Mutational analysis of a nanobody designed against RepA

The target was replication protein RepA from a Thermococci archaeon, possibly a single domain of it.

Target sequence: MKRRRAAPREIGEIKANDVRVRLIGVVISRTGDGDLIIDDGTGQARIVGDEIPEVPLKAVVKVIGRVVQEDPPEIYAEIVKDISNINREYYKKLVKLRREVGV

Starting nanobody, numbered sequentially along the chain: DVQLQESGGGLVQAGGSLRLSCAASGSFRERDVMGWWRQAPGKEREFVARILRSGKTGLADSVKGRFTISIDSAENTLALQMNRLKPEDTAVYYCFAFAKRDYWGQGTQVTVSS

Every structure described here, and every gain, loss or lack of change in binding, was estimated by computation rather than measured.

1. The first variant carried R31F in CDR1, where the arginine had no persistent contact with the target. According to the model, R31F likely had little or no effect on binding, and the starting design remained the baseline. The phenylalanine found no lasting partner either, although the neighboring binder residue D32 gained a salt bridge to target R66. Position 31 probably lay too far from the target for its side chain to matter much.

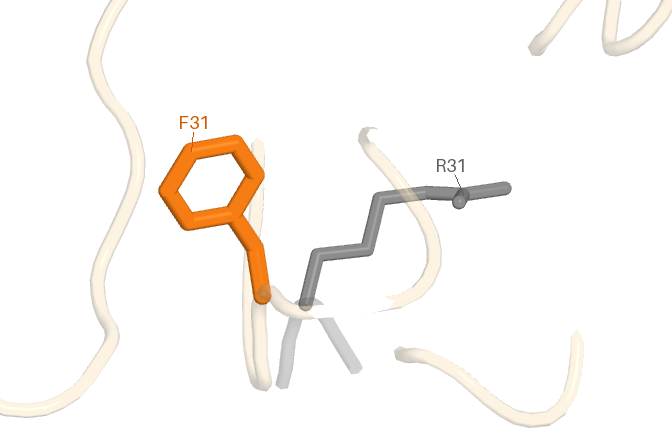
Close-up of R31F, with the old side chain in gray and the new one in orange; target residues, blue in other close-ups, are too distant to be drawn. These views use one predicted model apiece and draw its polar contacts as dashes; the description keeps to bonds found in a majority of the models.

2. L52R replaced a CDR2 leucine that rested against target G49 and Y76. Owing to this mutation, the predicted complex weakened, and the baseline was retained. The variant could not be placed reliably on the target, so its contacts were unknown. A compact hydrocarbon side chain may have suited the surface formed by a glycine and a tyrosine ring better than a long, charged one.

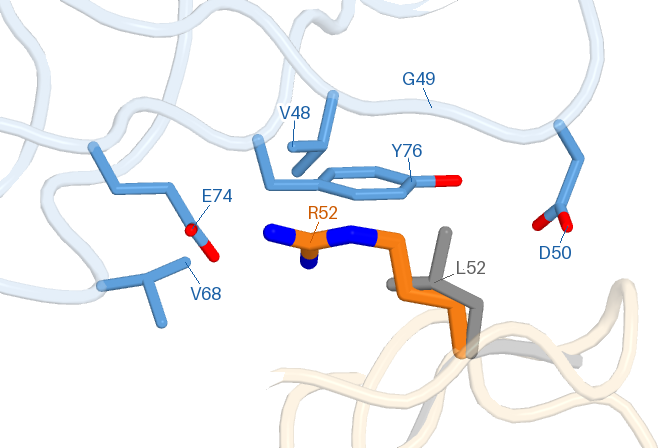
L52R, laid onto the baseline pose, with target V48, G49, D50, V68, E74 and Y76.

3. V33T altered a CDR1 valine that also lay against target Y76. When binding to the target was assessed, the variant was predicted to bind less strongly than the baseline, and it was dropped. No dependable binding geometry emerged. Threonine has nearly the shape of valine but carries a hydroxyl in place of a methyl group, which suggested that this contact with the tyrosine needed a nonpolar surface.

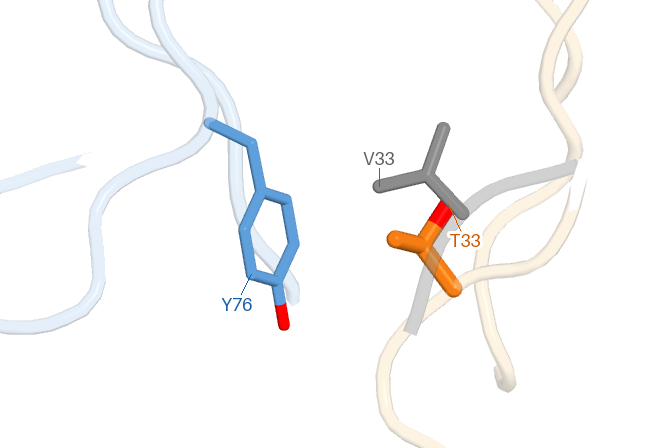
V33T beside target Y76.

4. The next variant combined D32E/S54D/R101K. In the baseline, D32 of CDR1 leaned on target Y76, S54 of CDR2 hydrogen-bonded to target D50 through both backbone and side chain, and R101 of CDR3 had no regular partner. With these mutations, binding was expected to decrease, and none was kept. The variant's orientation on the target was uncertain. S54D would have put a carboxylate beside the carboxylate of target D50, a plausible source of repulsion, but its effect could not be separated from the others.

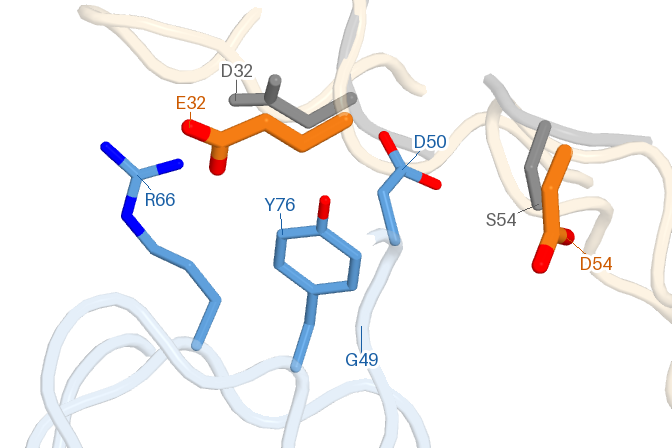
D32E and S54D with target G49, D50, R66 and Y76.

5. L52F/F98L/R101Y changed the CDR2 leucine lying on target G49 and Y76, a CDR3 phenylalanine lying on target R66, and the unengaged R101. Predicted affinity went down, leaving the baseline unchanged. The model did not settle on a binding mode. A rigid ring may have fitted poorly at position 52, or a leucine at 98 may have lacked the flat face that an aromatic residue offers to arginine; no single mutation could be blamed.

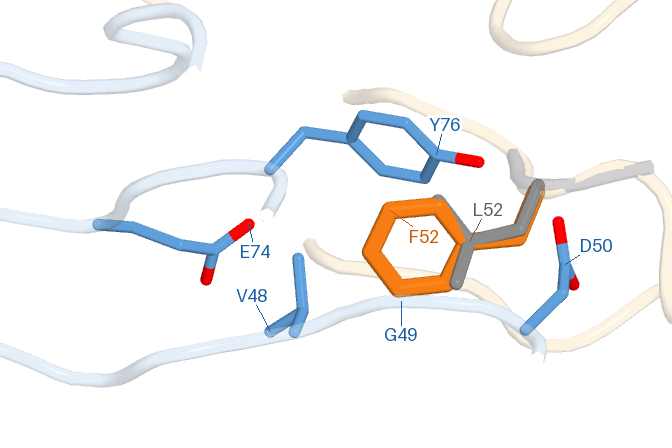
L52F, superimposed on the baseline pose, with target V48, G49, D50, E74 and Y76.

6. A99I enlarged a CDR3 alanine that only grazed target R66. Introducing it into the binder lowered the predicted affinity, and it was not retained. No trustworthy complex was obtained, and the alanine's marginal contact did little to explain the loss. One possibility was that a β-branched, hydrophobic residue disturbed the conformation of the loop.

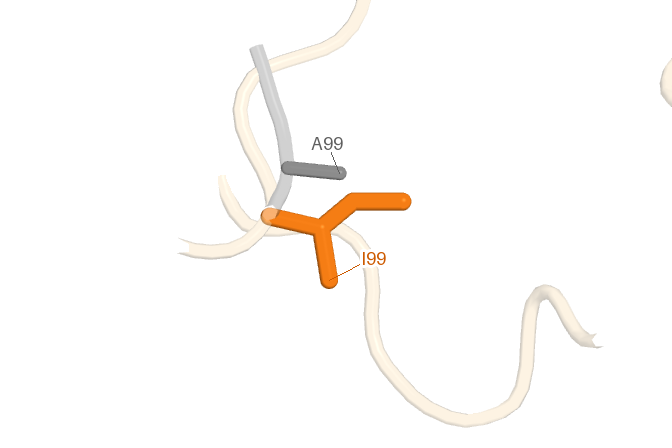
A99I, with no target residue near enough to be drawn.

7. R53H/K56R/A99E spanned CDR2 and CDR3. Binder R53 had brushed target D50 and E51, K56 had formed a salt bridge with target D35 and a hydrogen bond to the backbone of target D33, and A99 had lightly touched target R66. Judging from the model, the combination likely diminished binding, so the baseline stood. The variant's placement was unresolved. R53H and A99E each made the binder more negative against a largely acidic site, which may have been unfavorable, whereas K56R preserved the charge. The individual contributions remained unknown.

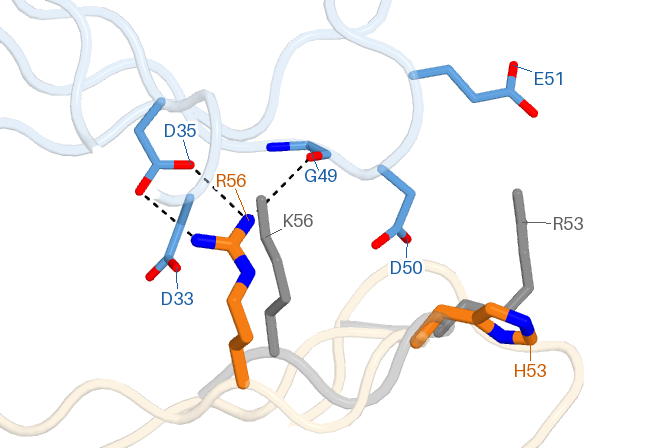
K56R and R53H with target D33, D35, G49, D50 and E51.

8. D32I/V33W/A99Y put larger, more hydrophobic side chains at the two CDR1 positions resting on target Y76 and at the CDR3 alanine near target R66. As a result, the modelled complex weakened, and the variant was set aside. Its contacts could not be assigned with confidence. Tryptophan may have been too bulky for the space beside target Y76, although either accompanying mutation could also have been responsible.

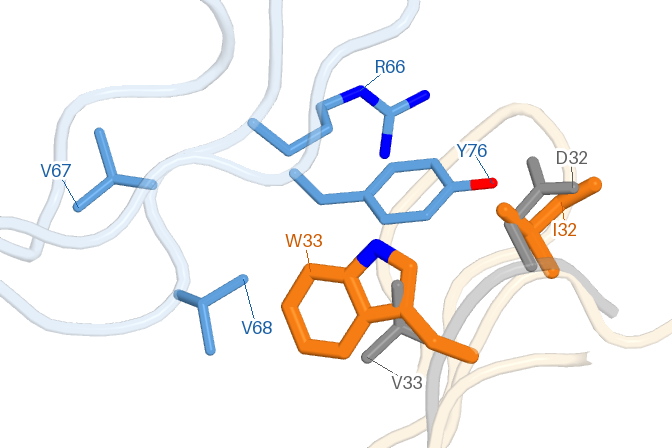
V33W and D32I, laid onto the baseline pose, with target R66, V67, V68 and Y76.

9. R53H was next examined alone, replacing the CDR2 arginine at the fringe of target D50 and E51. This variant was computed to bind less strongly than the baseline and was not adopted. It had no well-defined position on the target. R53H could therefore have sufficed for the loss in variant 7, but the arginine's faint contacts left the cause unclear: the lost charge and the fit of the imidazole ring in the loop were both possible factors.

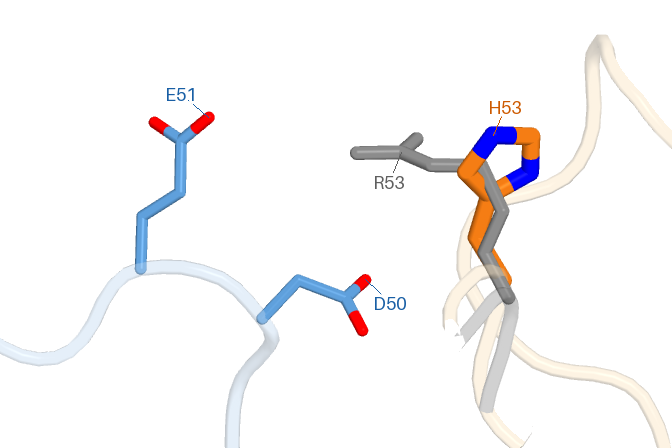
R53H with target D50 and E51.

10. K56S shortened the CDR2 lysine that reached target D35 and the backbone of target D33. With serine in its place, binding was expected to fall below the baseline, and the lysine was kept. The prediction gave no reliable arrangement of the two proteins. Serine is neutral and probably too short to reach either partner, which pointed to a need for a long, positively charged side chain at this acidic patch.

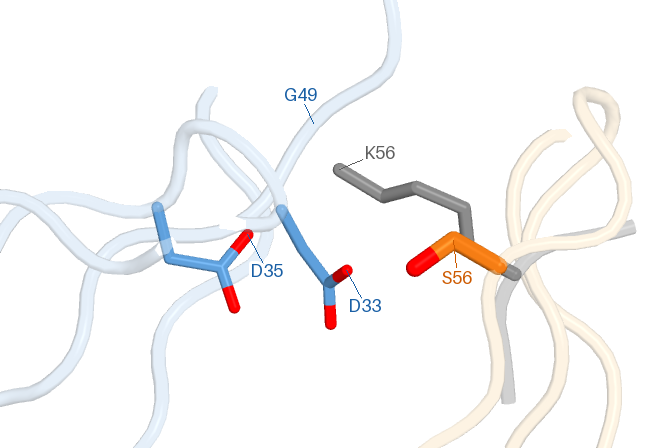
K56S with target D33, D35 and G49.

11. R50M replaced a CDR2 arginine that lay along target V68 and formed a salt bridge with target E74. Predicted affinity dropped, and the baseline again stayed as it was. How the variant would sit on the target was uncertain. Methionine can mimic the aliphatic stem of arginine but not its charged tip, so the loss of the pairing with target E74 was the likely cause.

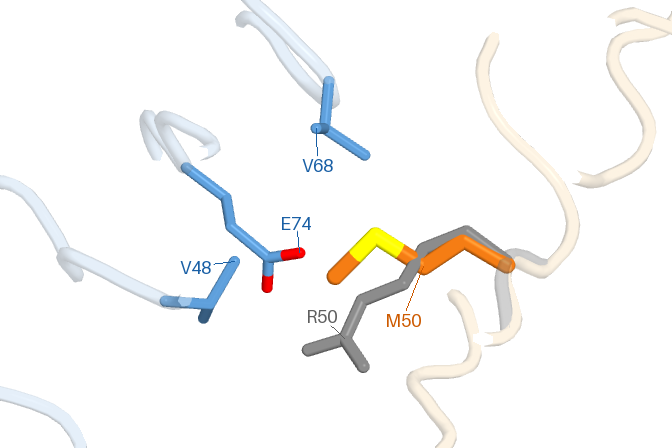
R50M, superimposed on the baseline pose, with target V48, V68 and E74.

12. A99R returned to the CDR3 alanine that skimmed target R66. Introducing the arginine raised the binder's predicted affinity, and this variant became the baseline. R99 itself made no sustained contact with the target. Elsewhere, binder F96 came to rest on target R66 and binder F98 on target E78, while framework R45 lost its hydrogen bond to the backbone of target A16. The benefit thus appeared indirect, perhaps arising from a reseated CDR3 or from added positive charge near an acidic surface. It also showed that size alone had not been the problem with isoleucine.

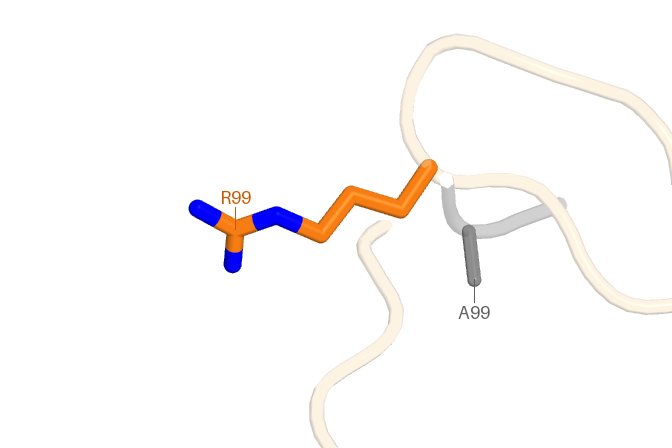
A99R, with no target residue close enough to appear.

13. K56R/F98Y/K100G was made on the A99R baseline. There, CDR2 residue K56 paired with target D35 and hydrogen-bonded to the backbones of target D33 and G49. In CDR3, F98 lay against target R20, R66, Y76 and E78, and K100 only skirted target R20 and E78. The model indicated that these mutations likely enhanced binding, and all three were carried forward. R56 preserved the lysine's interactions, Y98 stayed against target R66 and E78 and added a hydrogen bond to E78, and G100 lightly touched target K2, R3, R4 and E78. Binder R53 also gained a backbone hydrogen bond to target D50. The tyrosine hydroxyl may have helped, as may removing a lysine near the target's basic N-terminus, but no mutation was isolated.

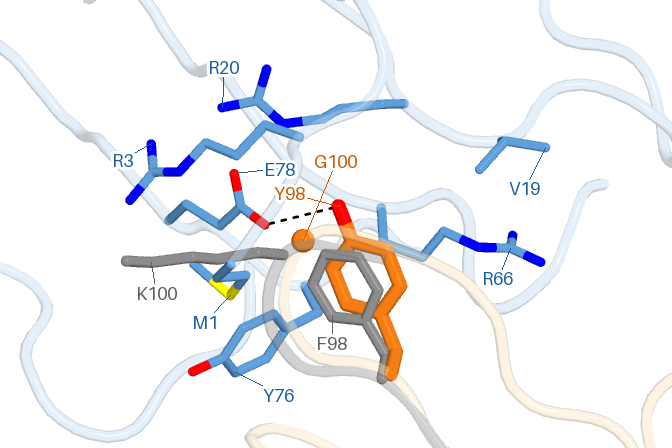
F98Y and K100G with target M1, R3, V19, R20, R66, Y76 and E78.

14. Y98G removed the CDR3 side chain that lay on target R66 and E78 and hydrogen-bonded to the latter. The predicted complex weakened greatly in consequence, and the tyrosine was retained. No credible docking geometry was found. Glycine offers neither a ring nor a hydroxyl and makes a loop more flexible, so the size of the loss suggested that Y98 anchored CDR3 on the target.

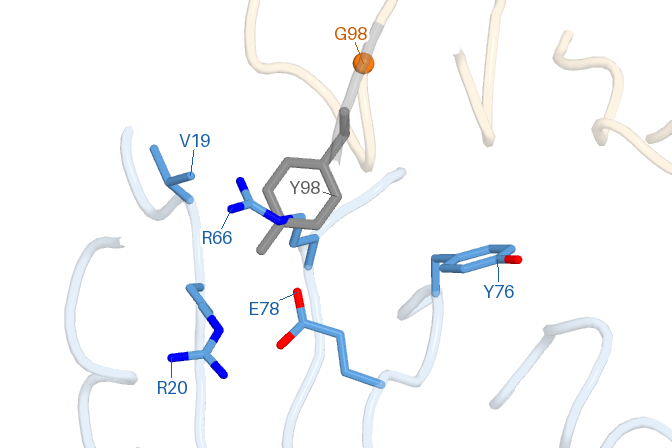
Y98G with target V19, R20, R66, Y76 and E78.

15. R53N changed the CDR2 arginine whose backbone now hydrogen-bonded to target D50. On assessment, the variant was predicted to bind about as strongly as the baseline, which was left unchanged. N53 made the same hydrogen bond, as a main-chain interaction would allow. Positive charge therefore seemed dispensable here, at least in this background, although the earlier result with histidine cautioned against assuming that any residue would do.

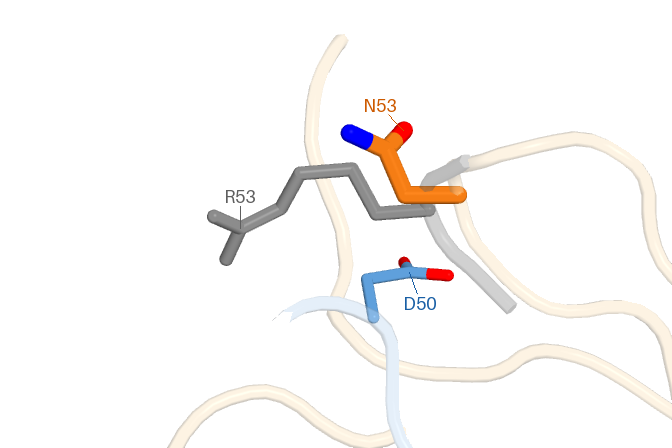
R53N beside target D50.

16. D102E added a methylene group to the CDR3 aspartate that formed a salt bridge with target R66. Binding was expected to decrease relative to the baseline, and the aspartate was kept. E102 paired with target R4 instead and lay against target V19. Binder F96 lost its contact with target R66, while binder R56 gained a salt bridge to target D33. The longer side chain apparently redirected the charge, and the new interactions did not seem to compensate for those lost around target R66.

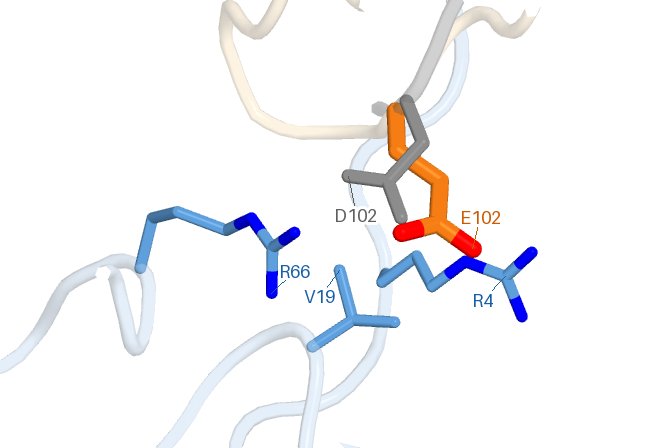
D102E with target R4, V19 and R66.

17. V33L lengthened the CDR1 valine that rested on target Y76. Predicted affinity rose sharply, and the variant became the baseline. L33 remained against target Y76, and binder R50 lost its contact with target V68, so the pattern of contacts did not by itself explain so large a gain. Leucine may have covered the tyrosine more snugly while remaining nonpolar, unlike threonine, and much smaller than tryptophan.

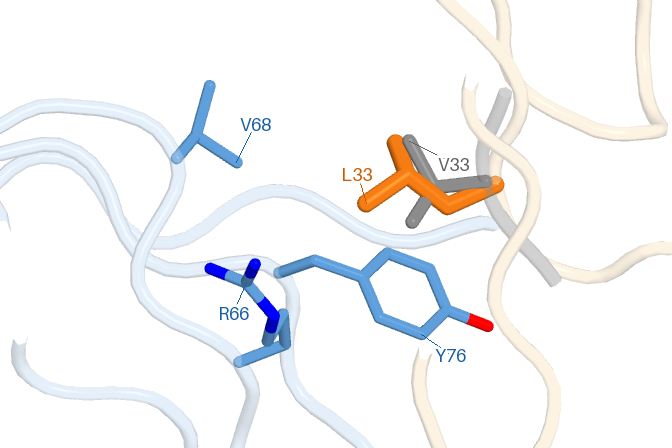
V33L with target R66, V68 and Y76.

The best design overall carried V33L/K56R/F98Y/A99R/K100G. It was predicted to bind far better than the starting nanobody, and its interface was modelled with confidence.

Final sequence: DVQLQESGGGLVQAGGSLRLSCAASGSFRERDLMGWWRQAPGKEREFVARILRSGRTGLADSVKGRFTISIDSAENTLALQMNRLKPEDTAVYYCFAYRGRDYWGQGTQVTVSS

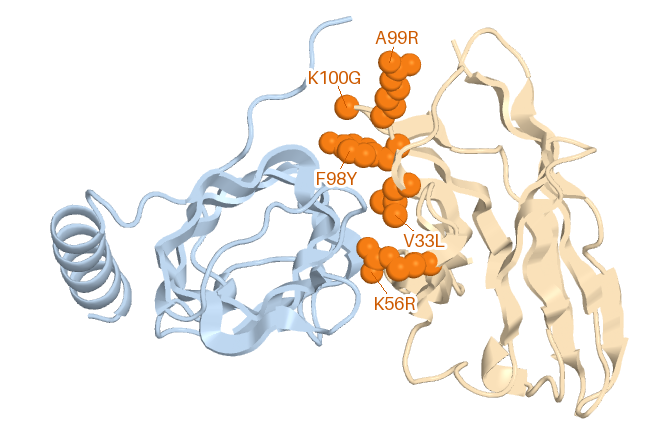
The whole final complex, with the target in pale blue, the binder in pale orange and the side chains that differ from the start as orange spheres.

Taken together, the predictions favored a binder that covered target Y76 with medium-sized aliphatic side chains, best supplied by leucines at binder positions 33 and 52, with D32 alongside. Next to this patch, framework W37 and F47 lay on target V68, though neither was varied. The target's acidic residues called for long, basic side chains: arginine at binder position 50 for target E74, and arginine or lysine at 56 for target D35. Target D50 was held by hydrogen bonds from the backbone of binder residue 53 and from S54. Around target R66, the predictions favored aromatic residues at binder positions 96 and 98, the latter a tyrosine that also bonded to target E78, together with the short carboxylate of D102. Arginine was preferred at binder position 99, apparently for indirect reasons, while positions 31 and 53 tolerated phenylalanine and asparagine, respectively.

The predictions argued against a polar threonine at binder position 33, arginine at 52, histidine at 53, isoleucine at 99 and glutamate at 102. Very bulky residues against target Y76 and an acid facing target D50 were also suspect, though they were examined only in combination. A binder for this site should likewise avoid giving up the positive charges at positions 50 and 56 and, above all, stripping the side chain from position 98.